# Design review: a minibinder for a beta-lactamase superfamily domain

## The starting design

The starting design was a 63-residue minibinder with two helices, set against a beta-lactamase superfamily domain-containing protein from Actinomycetes.

Target sequence: MPSDPQDSSVTRVLAGPGFTVSAVAVPHGMMPAVAYRIEAADRAVVVGGDVQSHHPPLAGLARGADLLVHDMALPERDVPHGDLHATPSEVGRTAAAAGARALLLTHVMPELEDEQAAAERLIRSEYDGPVYWAGDLMTVRC

Starting binder: FSFSLGVLPDGTLNIDETAENMKRVLDFYLKAKKEIKDPKELEKHKKMAEAFLAPFAAWLKNN

This is the structural model for those sequences.
Amino acid sequence: MPSDPQDSSVTRVLAGPGFTVSAVAVPHGMMPAVAYRIEAADRAVVVGGDVQSHHPPLAGLARGADLLVHDMALPERDVPHGDLHATPSEVGRTAAAAGARALLLTHVMPELEDEQAAAERLIRSEYDGPVYWAGDLMTVRC
Amino acid sequence: FSFSLGVLPDGTLNIDETAENMKRVLDFYLKAKKEIKDPKELEKHKKMAEAFLAPFAAWLKNN
């Protein structure tokens, strides 16, 4: 099953002219979720934002990607539904384990809006690469 | 920054929105692969996903 988080296999989803898409299941509560790697030539972008934790198969999928797009929903403190979203530290850990060349943070929830600086400090305690926030959005370069 | 996409005349793209839309298209295609038994109908869904991703893939090769 392509959405079974206990299945850590990378699945080739699609191959088109000059590009490929691979996928891995990621945990998100009881709901199936999938992360994707889009490759063209020697470039790669990974969209894996729905994951609820540091998930090593996601870091494997994102190995060496030019950009990892990851949800950054909630602060690193006890908040409602916190167990359904990766903490700032876990996001940073995933990006670092992948060796992603840049990190784009998405899906900020209201609980985080006034705490982004604190979240970024926690991400940066794990990850040394460039960090960008959606909504501040510009062209992202790899 | 990289991944500057020519959104039409201004040549830029909201990368957050683009990533979200790629995820939606791919999620839909994975569901189609699981649920559609007719190979001809499944091929239509595959071609739709390819057509959506091709402009992004072209941009990615050049940026």

Helix 1 lay across the target's strands, with binder Leu26, Asp27 and Leu30 around target Tyr36, and binder Glu20 hydrogen-bonded to target His107. Helix 2 ran past target Leu14, Phe19 and Val45. Every structure and binding outcome here was computed, and nothing was measured. Each candidate was made by editing the best binder so far, called the reference, and compared with it.

## Helix 2 and the strand edges

Phe3Tyr with Glu50Asn was predicted to be tolerated. Position 3 stayed clear of the target, while Asn50 traded glutamate's packing on target Leu14 and Gly16 for Phe19, apparently an even exchange.

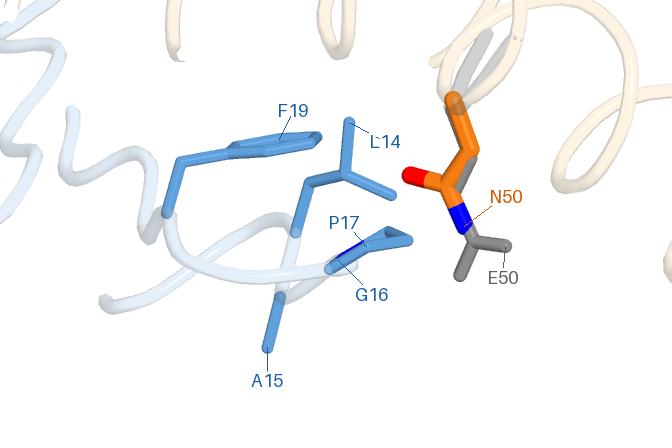
Glu50Asn beside target Leu14, Gly16 and Phe19, with the old side chain gray, the new one orange and target residues blue. Here and below, any dashes link polar atoms that lie close in one sampled model; a bond that most other predictions lack is treated as absent in the text.

With Ser2Ala, Glu50Tyr and Leu60Gln, the modelled interface deteriorated. Position 2 remained unengaged, and Tyr50 left target Leu14 to lie over Gly16, Pro17 and Phe19. Gln60 hydrogen-bonded to the target's Arg43 backbone but lost leucine's packing on Arg43 and Val45, perhaps a poor trade for nonpolar contact.

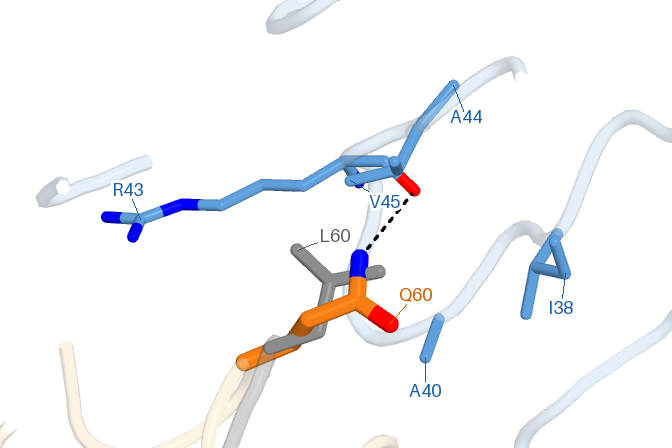
Leu60Gln near target Ala40, Arg43 and Val45.

## Helix 1 and the binder's termini

Glu20Gln, Leu26Gln and Lys33Leu together were predicted to be severely damaging, leaving no reliable pose. In the reference, Glu20 bonded to target His107, Lys33 bonded to the Val13 backbone, and Leu26 packed on Val21 and Tyr36. Burying a polar amide at 26 was a plausible cause, though not an isolated one.

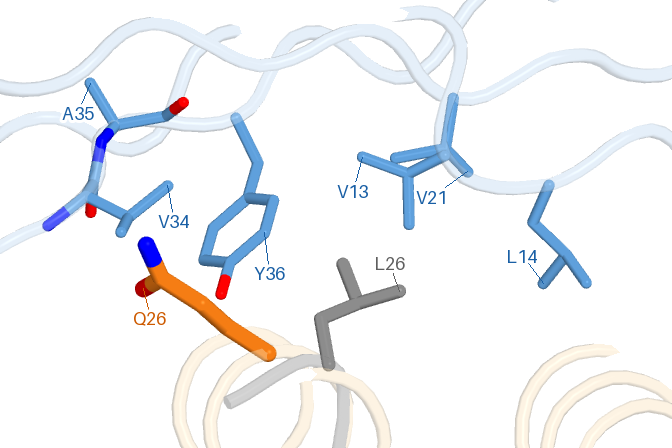
Leu26Gln laid onto the earlier pose, near target Val21 and Tyr36.

Phe1Gln with Lys61Asn left predicted binding about the same. Position 1 made no lasting contact, and Asn61 replaced packing on target Gly18 and Ala40 with a hydrogen bond to the Ala41 backbone.

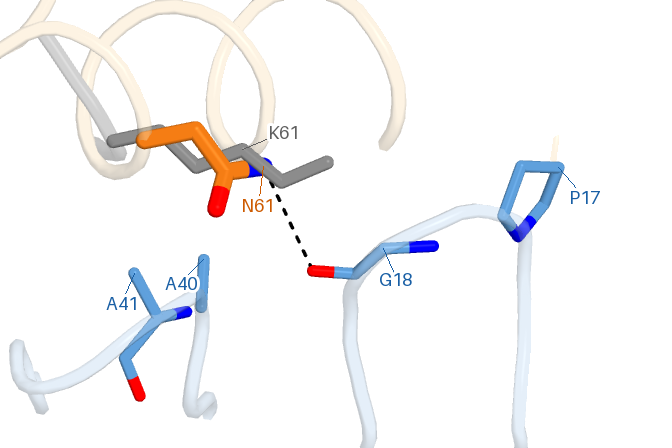
Lys61Asn near target Gly18, Ala40 and Ala41.

The candidate carrying Phe1Tyr and Asp27Met was predicted to bind more weakly. Position 1 again stayed free. Met27 kept the backbone hydrogen bond to target Tyr36 but lost aspartate's side-chain bond and packing, which suggested that a short polar group suited this spot.

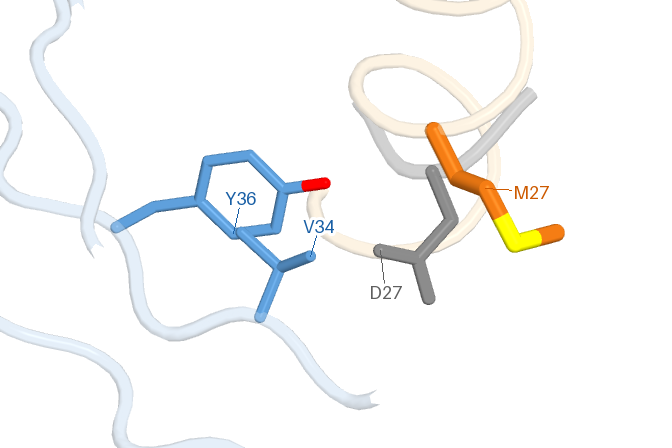
Asp27Met beside target Val34 and Tyr36.

Ser2Asn, Phe3Tyr and Ser4Thr made no appreciable difference in the model. None of these loop positions held a lasting contact with the target, before or after.

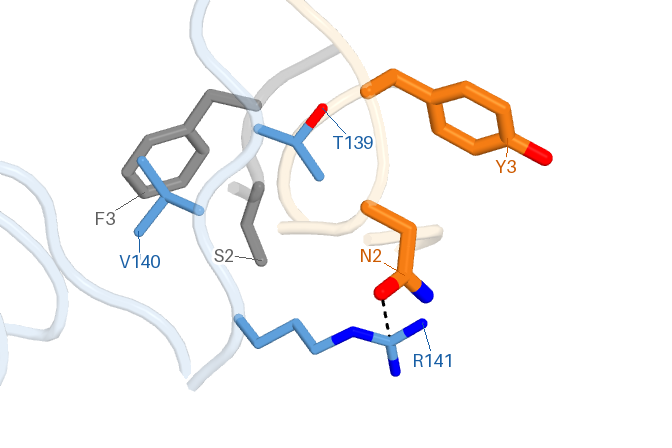
Phe3Tyr and Ser2Asn near target Thr139, Val140 and Arg141, with the old binder laid onto the new pose.

Phe3Ile, Lys23Arg and Asn63Thr were predicted to be tolerated. Lys23 had packed on target Tyr36 and Val47 and formed a salt bridge with Asp50, whereas Arg23 only grazed that area. Ile3 stayed free, and Thr63 gained a backbone hydrogen bond to target Arg43, which may have compensated.

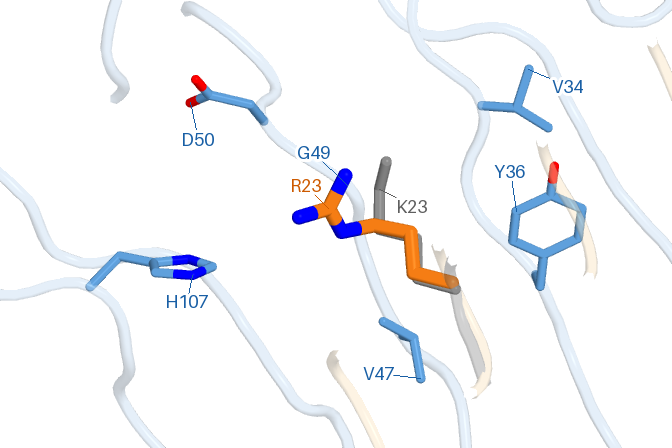
Lys23Arg among target Tyr36, Val47, Asp50 and His107.

Ser4Asn with Leu26Phe made the binder less likely to bind, by the model. Position 4 remained unengaged. Phe26 added target Leu14 and Ile38 to leucine's packing partners but lost the backbone bond to Tyr36. Helix 2 also lost contacts with target Gly16, Gly18 and Ala40, so the ring may have been too bulky to let both helices settle.

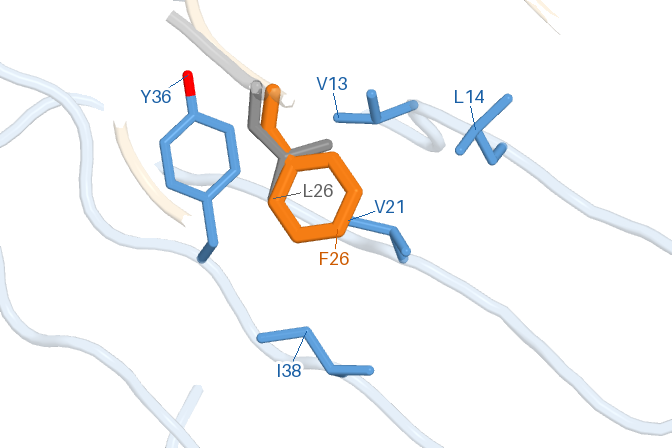
Leu26Phe among target Leu14, Val21, Tyr36 and Ile38.

## The flanks and centre of the interface

After Phe3Tyr, Asn14Tyr and Lys33His, predicted binding was essentially unchanged. Tyr3 stayed free, while Tyr14 packed on target Leu137, Met138 and Thr139, where asparagine had only brushed Leu137. His33 exchanged the bond to the target's Val13 backbone for packing on Met1, so that bond appeared dispensable.

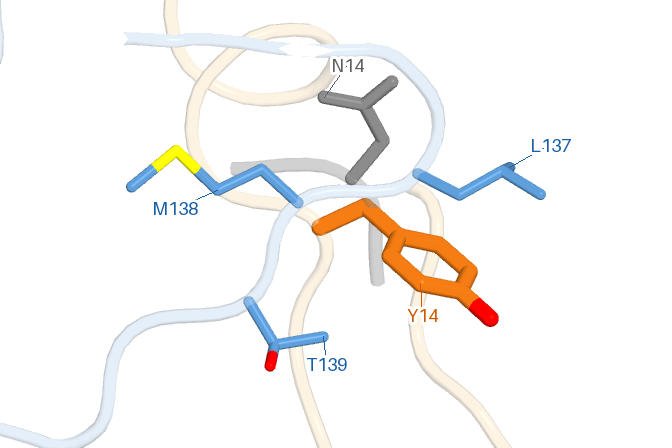
Asn14Tyr beside target Leu137, Met138 and Thr139.

Ser4Phe, Glu20Gln and Ala57Lys were predicted to be damaging. Phe4 found no partner, and Gln20 lost the hydrogen bond to target His107, only skimming Thr106. Lys57 packed on target Phe19 as alanine had, but helix 2 lost contacts with Leu14, Gly16 and Arg43. Either the missing bond or crowding at 57 could have been responsible.

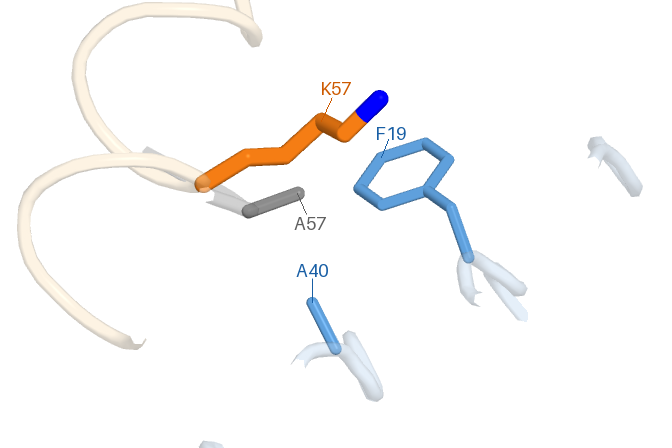
Ala57Lys beside target Phe19 and Ala40.

With Glu20Asp and Glu50Gln, the modelled interface improved, and this candidate became the reference. Asp20 kept the bond to target His107 using a shorter carboxylate side chain. Gln50 gave up target Gly16 but stayed on Leu14 and hydrogen-bonded to the Ala15 backbone. Unlike glutamate, its amide can donate such a bond, although neither edit was tested alone.

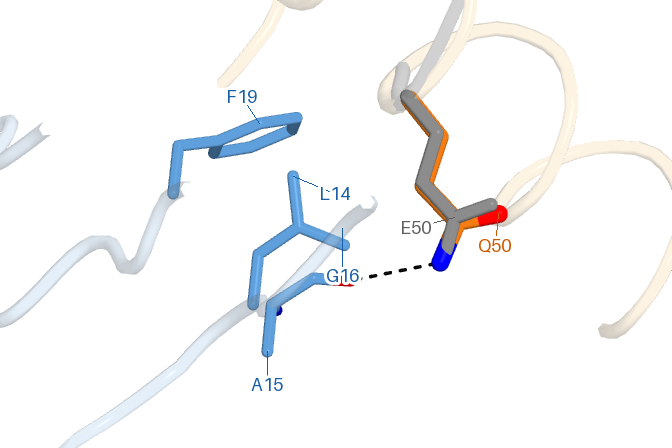
Glu50Gln beside target Leu14, Ala15 and Gly16.

Leu30Lys with Leu53Lys was far less likely to bind, by the model, and no dependable pose emerged. Leu30 had rested on target Val13, Val34 and Tyr36, and Leu53 on Phe19. Placing charges against these largely nonpolar surfaces was probably costly.

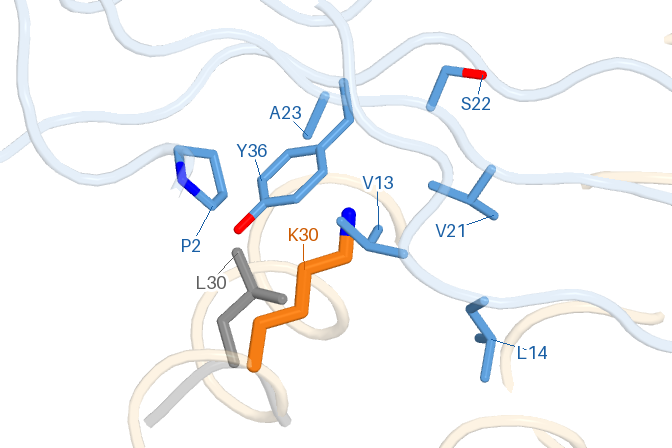
Leu30Lys laid onto the earlier pose, near target Pro2, Val13 and Tyr36.

The candidate with Leu13Glu, Ala54Glu and Phe56Arg was predicted to bind more tightly and became the reference. Position 13 lost its faint contact with target Met138 through Val140, Glu54 packed on Pro17, and Arg56 abandoned phenylalanine's packing on Ile38 and Val45. Binder Asn63 gained a backbone bond to target Arg43, but other packing disappeared, and the contacts did not readily explain the gain.

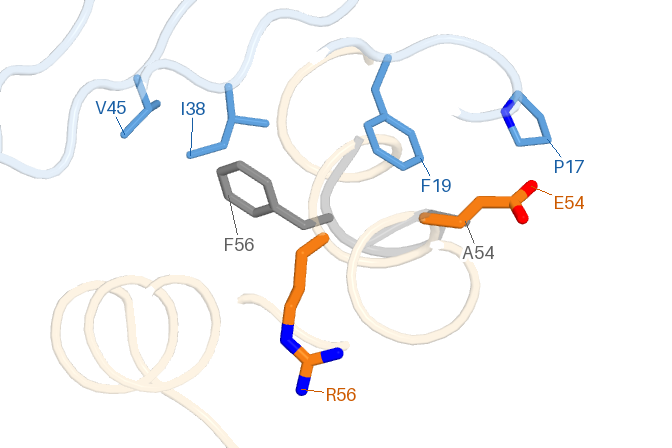
Ala54Glu and Phe56Arg near target Pro17, Phe19, Ile38 and Val45.

Asp16Ala with Glu54Ala was predicted to be advantageous, and both edits entered the reference. Ala16 packed on target Ala134 as aspartate had, possibly benefiting from the removal of a charge beside a nonpolar residue. Restoring Ala54 gave up target Pro17, so that contact seemed unnecessary. Binder Phe3 also came to rest on target Leu137.

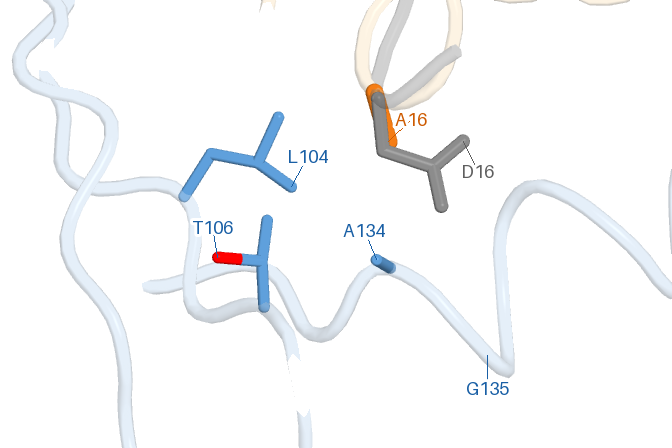
Asp16Ala near target Leu104, Thr106 and Ala134.

## Both ends of helix 1 and its neighbours

Under Lys33Ile and Ala51Lys, the modelled interface deteriorated sharply, with no trustworthy pose. Lys33 had only brushed target Val13, and Ala51 had no lasting contact, so lost contacts offered little explanation. An effect on the binder's own fold was possible.

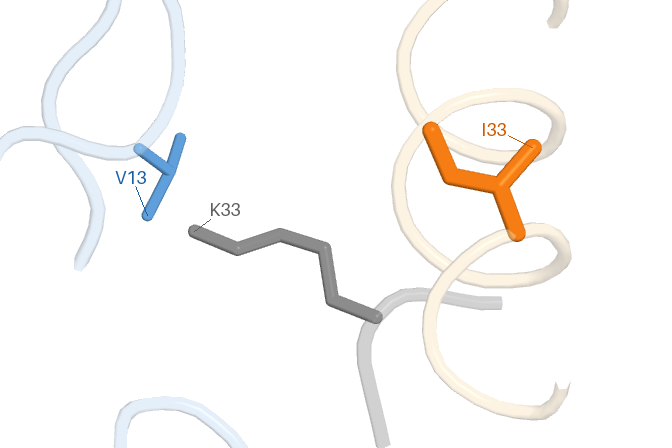
Lys33Ile laid onto the earlier pose, near target Val13.

Glu13Leu with Asn21Leu was predicted to weaken binding. Glu13 had lain at the fringe of target Arg141, and neither new leucine engaged the target. Binder Phe3 also left target Leu137. A lost charge attraction or extra exposed hydrophobic surface might have contributed.

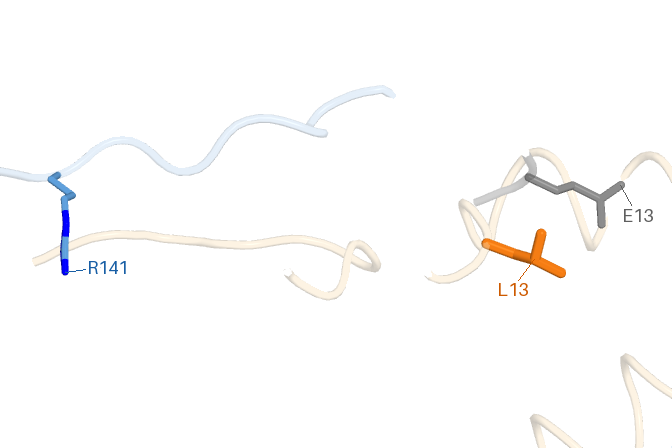
Glu13Leu near target Arg141.

Phe1Met with Asp27Tyr was less likely to bind, by the model. Met1 lost the packing that Phe1 had by then acquired on target Tyr132 and Leu137. Tyr27 packed on target Val34 and, like methionine earlier, kept the backbone bond to Tyr36 but lost the side-chain one. Binder Ile15 and Ala19 also slipped off target Leu67 and Val69, respectively.

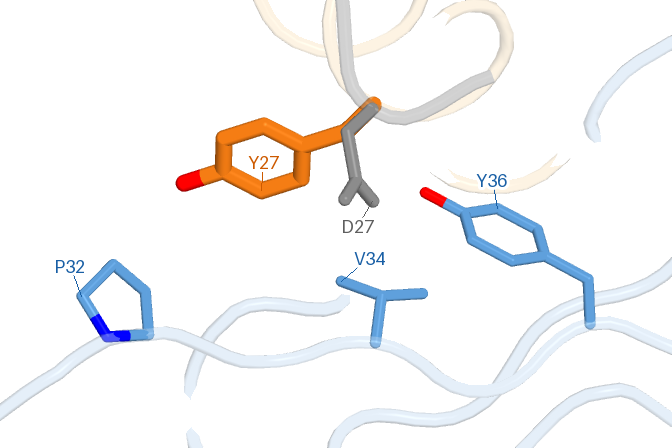
Asp27Tyr beside target Pro32, Val34 and Tyr36.

## What the target favors

The best design came from the Asp16Ala and Glu54Ala candidate. It carried Leu13Glu, Asp16Ala, Glu20Asp, Glu50Gln and Phe56Arg relative to the start, and was far more likely to bind, by the model, with a confidently predicted interface.

Final binder: FSFSLGVLPDGTENIAETADNMKRVLDFYLKAKKEIKDPKELEKHKKMAQAFLAPRAAWLKNN

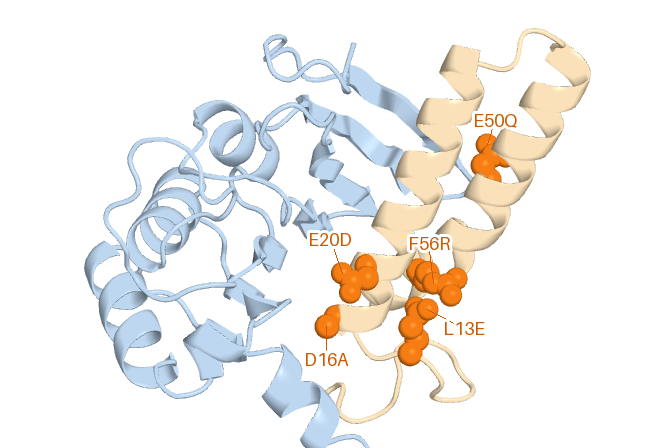
The final complex, with the target pale blue, the binder pale orange and side chains that differ from the start as orange spheres.

Because edits came in groups, preferences at single positions remained inferences. The predictions favored a nonpolar core: binder Leu26 and Leu30 around target Val21, Val13, Val34 and Tyr36, and Leu53, Ala57 and Leu60 along target Phe19, Ile38 and Val45. At the start of helix 1, Ile15 covered target Leu67 and Leu104, and a small, uncharged residue at 16 suited target Ala134.

Around that core, the predictions favored well-placed polar groups: binder Asp27 at target Tyr36, a carboxylate at 20 for target His107, and Gln50 at the target's Ala15 backbone. Binder Glu17 also formed a salt bridge with target Arg141 in the final model, although that position was never varied.

The predictions argued against polar or charged replacements in the core, an aromatic ring at 26, large hydrophobic side chains at 27 and, less clearly, leucine or isoleucine at 33. Added packing alone did not reliably improve predicted binding, and the N-terminal loop, permissive early on, was better left with Phe1 and Phe3 once they lay against target Leu137.